User: The binder covers a patch of helices and loops in the C-terminal half of an AraC-family transcriptional regulator from Prevotellaceae.

Target: MATGKYQITELKKCTADYRNILGDERKDELHDRIMEIIVDDKKYRDKDYTASKLAADLGTNCRYISAVMTERFHTNFNGLMNKHRIDEAKTLLAEEEYRDKSISEIGEMVGFGTRQAFYASFYRFLNTTPREFRVKHLGPKKRKRYSKKA

Starting minibinder: DRARALRLADRLYQAMLSDGSEEVRRVFSSLSEREREYLADFFNNQGDEWLDVRRELANSRDEEEIVDDFYGVVMALLLEDERRQRRRRRQ

How does it sit there?

Expert: Mainly through its fourth helix, which lies across the target's Y119, Y123 and R131. Residues numbered 100 or higher belong to the target, lower ones to the binder. Every structure and binding effect here is computed, not measured. Each design is compared with the parent sequence, the best so far.

User: What does D68->A do?

Expert: The modelled interaction gets stronger. Alanine rests against Y119 as aspartate did, and neighboring D69 gains contact with R131. A small nonpolar group probably suits the aromatic ring better than a carboxylate, which is costly to shield from water. A68 enters the parent sequence.

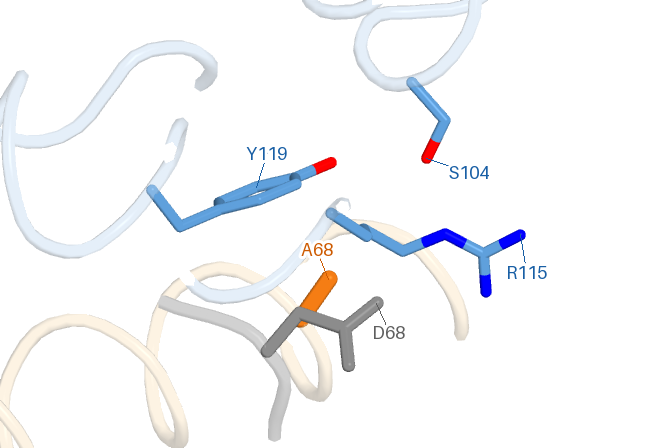
D68->A near the target's R115 and Y119, with the old side chain gray, the new one orange and target residues blue. These views use one predicted model apiece and draw its polar contacts as dashes; only those that persist from model to model count as bonds in the text.

User: And N59->H, R61->K and D69->T?

Expert: They bring a large predicted loss, with no reliable placement of the binder. In the parent, loop residue N59 grazes K148, R61 lies against Y146, and D69 hydrogen-bonds to T129 beside R131. Threonine may be unable to reproduce that bond, though any of the three mutations could be responsible.

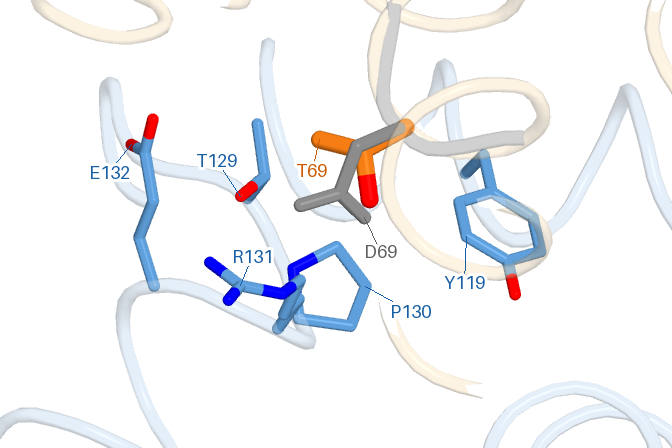
D69->T overlaid on the parent's pose, near Y119, T129 and R131.

User: How about M16->S, D62->E and L77->Q?

Expert: The calculation strongly disfavors them, and the binding mode becomes uncertain. M16, in helix 1, only brushes the target, but D62 forms a salt bridge with R131 and L77 packs against Y123. Replacing two hydrophobic residues with polar ones might weaken both the interface and the fold.

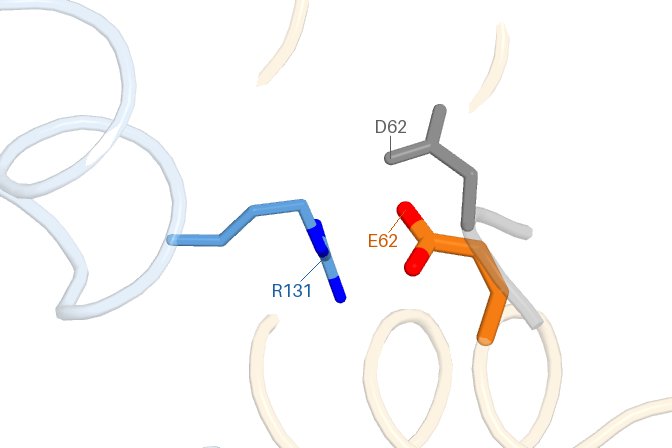
D62->E beside R131.

User: What about Y71->K alone?

Expert: It is predicted to be very damaging. Lysine touches Q116 just as tyrosine did, so that contact doesn't explain it. Plausibly, the added positive charge is unwelcome near the target's R115.

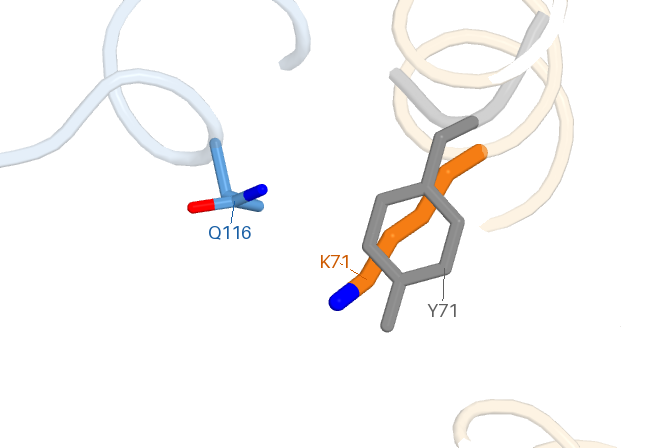
Y71->K beside Q116.

User: Suppose the design has S60->M, E64->Y and V73->Y.

Expert: It is far inferior by the score and has no dependable pose. In the parent, loop residue S60 makes no lasting contact and E64 hardly reaches K148. V73 sits against Y123, where a bulky ring may not fit, although that mutation isn't isolated.

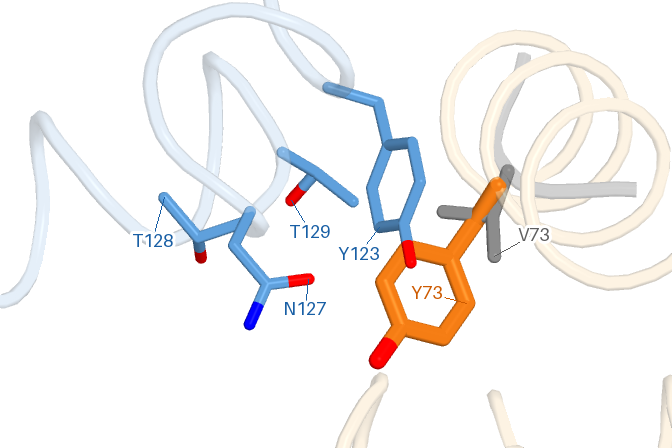
V73->Y near Y123, N127 and T129.

User: What happens with L79->Q and R83->E?

Expert: There is a predicted gain. Both lie late in helix 4, facing R124. Leucine only skimmed that arginine, whereas glutamine hydrogen-bonds to it, and E83 replaces a like-charge pairing with a salt bridge. Either could help, and both are carried forward.

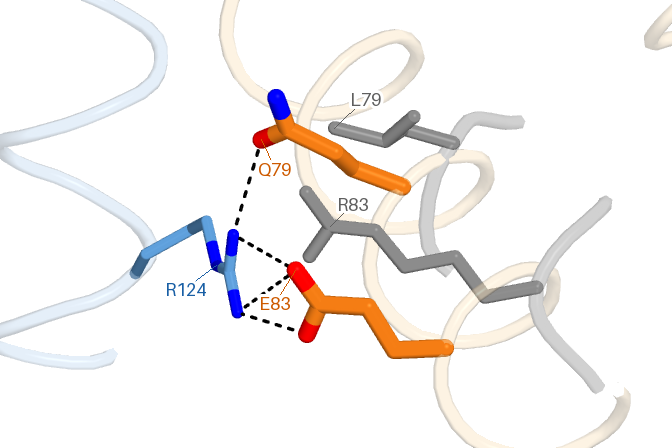
L79->Q and R83->E beside R124.

User: And L51->K, E65->L and A76->E?

Expert: The modelled interaction gets much weaker, leaving the complex poorly defined. L51, in helix 3, and E65 make only glancing contacts in the parent. A76 nestles among A120, Y123 and R124, so glutamate there may bury a charge in too little space.

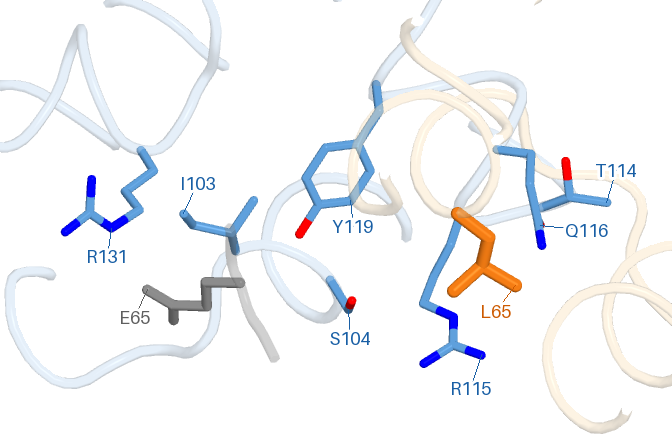
E65->L overlaid on the parent's pose, near I103, Y119 and R131.

User: How do R25->W and G72->Y fare?

Expert: This design is heavily disfavored by the calculation. Tryptophan, in helix 2, stays against Y123 but loses arginine's hydrogen bond. Where glycine lightly touched Y119 and A120, tyrosine presses on R115, Q116 and Y119. D69 gains bonds to Y119 and R131, but the D62 salt bridge and the contacts of A68 and Y71 vanish. The ring may be wedging helix 4 out of place.

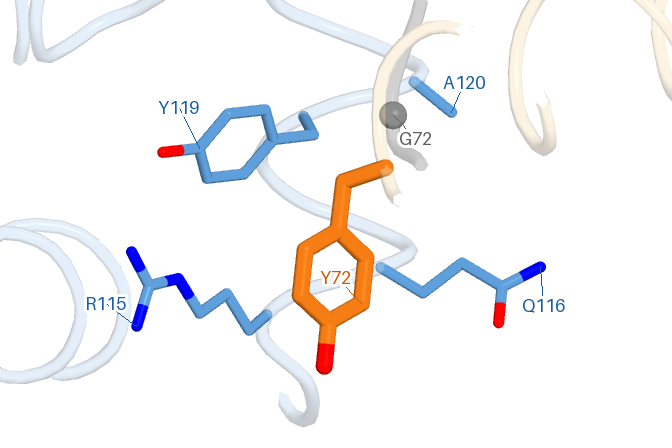
G72->Y among R115, Q116, Y119 and A120.

User: What about D69->S with L77->V?

Expert: A large loss is predicted, with no trustworthy arrangement of the chains. Serine removes the carboxylate that sits by T129 and R131, and valine shortens a side chain that meets Y123. Both positions also changed in earlier losing designs, so their effects can't be separated.

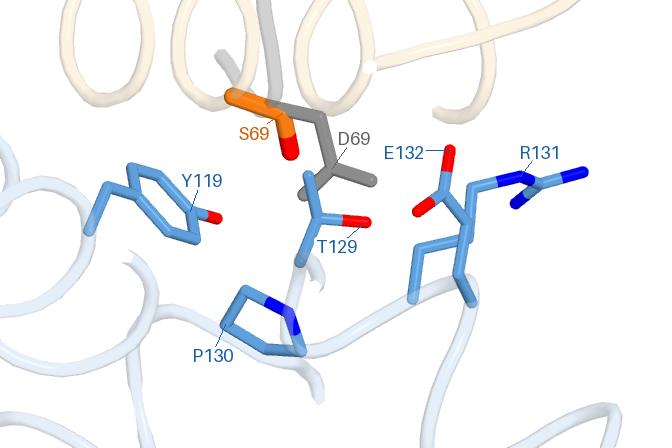
D69->S near Y119, T129 and R131.

User: And G72->P, A76->M and E80->P?

Expert: They are predicted to be severely damaging, and the binder finds no convincing position. Two prolines probably disrupt helix 4, where G72 passes Y119 and E80 grazes R124. Methionine may also overfill the niche that A76 occupies.

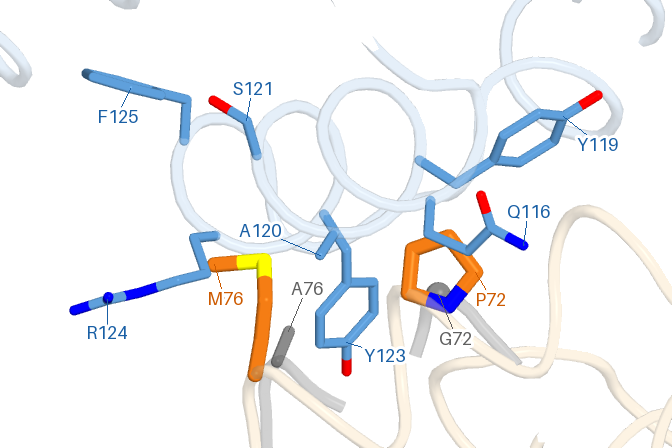
G72->P and A76->M overlaid on the parent's pose, near Y119, A120, Y123 and R124.

User: What do R55->D and D62->E do?

Expert: The pair is predicted to be tolerated, leaving the score about level. In helix 3, D55 forms a salt bridge with R115, where arginine faced a like charge. However, E62 gives up the salt bridge with R131, merely brushing it, K144 and Y146, and D69 loses its R131 contact. The effects may cancel. The parent sequence stays.

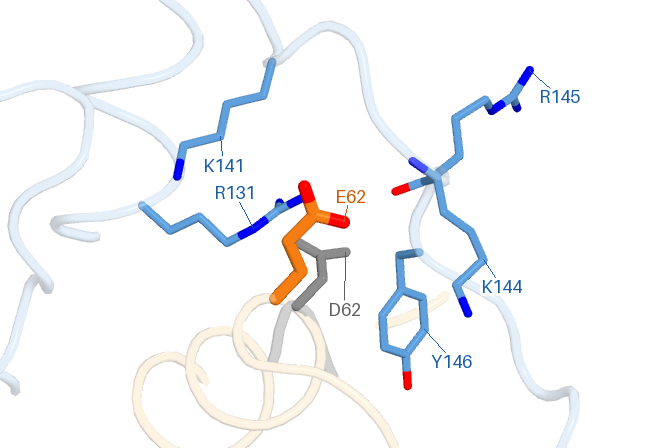
D62->E near R131, K144 and Y146.

User: How about S21->F and G72->S?

Expert: The modelled interaction becomes far weaker, without a credible pose. S21, in helix 2, hydrogen-bonds to E132 through both backbone and side chain, and phenylalanine lacks the hydroxyl. Even serine could also crowd position 72, though neither mutation is seen alone.

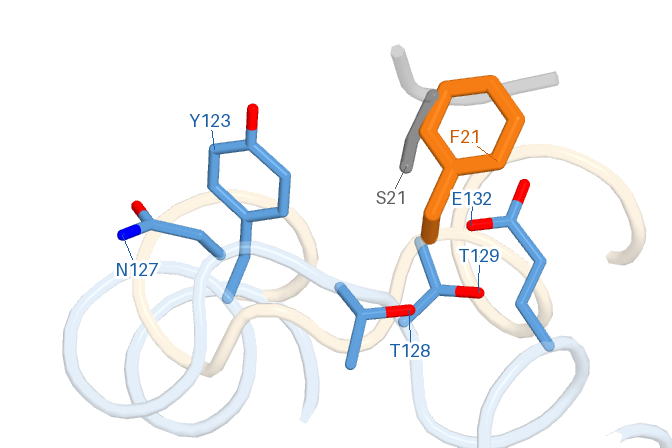
S21->F overlaid on the parent's pose, near N127, T129 and E132.

User: And R55->E, E65->V and V73->A?

Expert: By the score, this design is greatly inferior, and its docking is unresolved. Glutamate should suit R115, as aspartate appeared to, so suspicion falls elsewhere. Alanine offers Y123 less surface than V73 does, and valine is a poorer helix former than E65, which lies near I103 and R131.

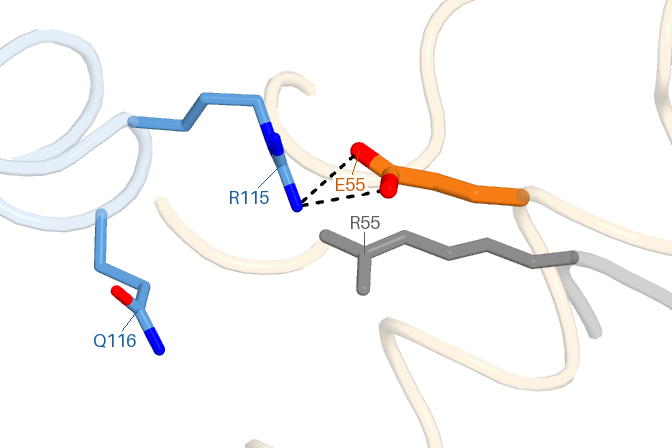
R55->E near R115 and Q116.

User: What about R55->K with G72->N?

Expert: The result is a large predicted loss. K55 holds no stable target contact, while N72 pushes against Y119 and the binder shifts. D69 gains a hydrogen bond to Y119, but A68, Y71 and A76 come away from Y119, Q116 and Y123, respectively. Every replacement of G72 accompanies a loss, suggesting a tight space, though other mutations are always present.

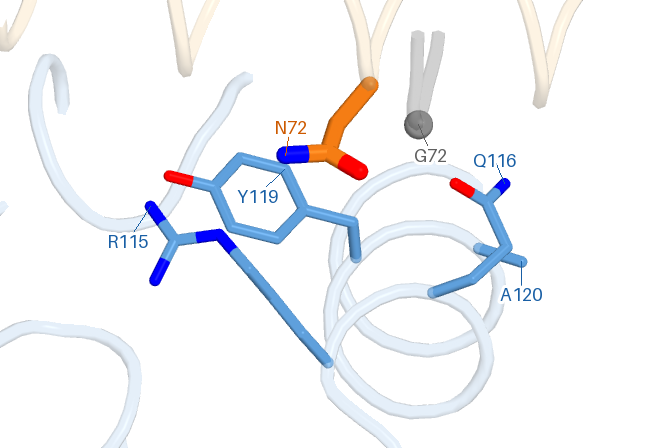
G72->N near Q116, Y119 and A120.

User: And L57->E, I66->Q and Y71->E?

Expert: These are favored by the calculation. Position 57, in helix 3, stays clear of the target, and Q66 lies against R131 as isoleucine did. E71 trades tyrosine's contact with Q116 for a salt bridge with R115. Elsewhere, R61 hydrogen-bonds to the backbone of D100, E65 settles against I103, and M75 meets Q116. Given the loss with lysine, negative charge at 71 is a plausible cause, but it isn't isolated. All three are kept.

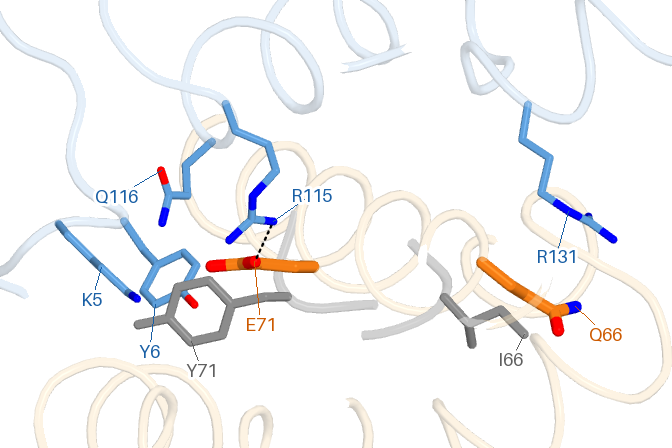
Y71->E and I66->Q near R115, Q116 and R131.

User: Which design is best overall?

Expert: That one, combining L57->E, I66->Q, D68->A, Y71->E, L79->Q and R83->E. It is far superior to the start by the score, with a confidently predicted interface.

Final sequence: DRARALRLADRLYQAMLSDGSEEVRRVFSSLSEREREYLADFFNNQGDEWLDVRREEANSRDEEEQVADFEGVVMALLQEDEERQRRRRRQ

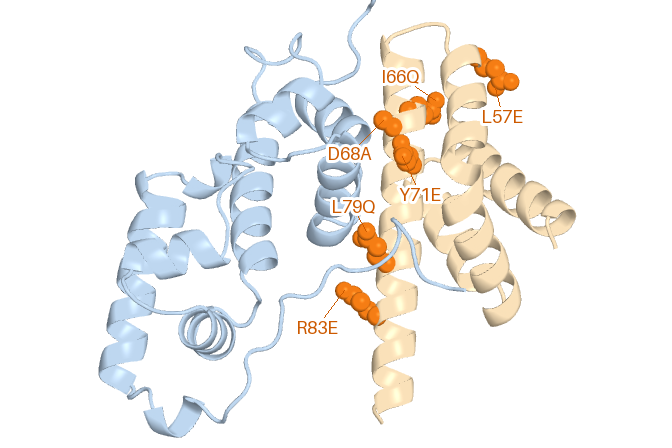
The final complex, with the target pale blue, the binder pale orange and the side chains that differ from the start as orange spheres.

User: So what does this target want from a binder?

Expert: The predictions favor a helix with small or hydrophobic residues in the middle and acidic or polar ones around them. A68, G72 and A76 allow a close approach to Y119, A120 and Y123, while V73 and L77 cover Y123. The target's arginines take complementary partners: E71 for R115, Q79, E80 and E83 for R124, and D62 for R131. D69 hydrogen-bonds to T129, and helix 2 adds bonds from S21 to E132 and from R25 to Y123 and N127.

The calculations argue most directly against lysine at 71. More tentatively, since the evidence comes from combined mutations, they disfavor positive charge facing R124, larger residues at 72 or 76, prolines in helix 4, and replacing S21, R25, D69, V73 or L77.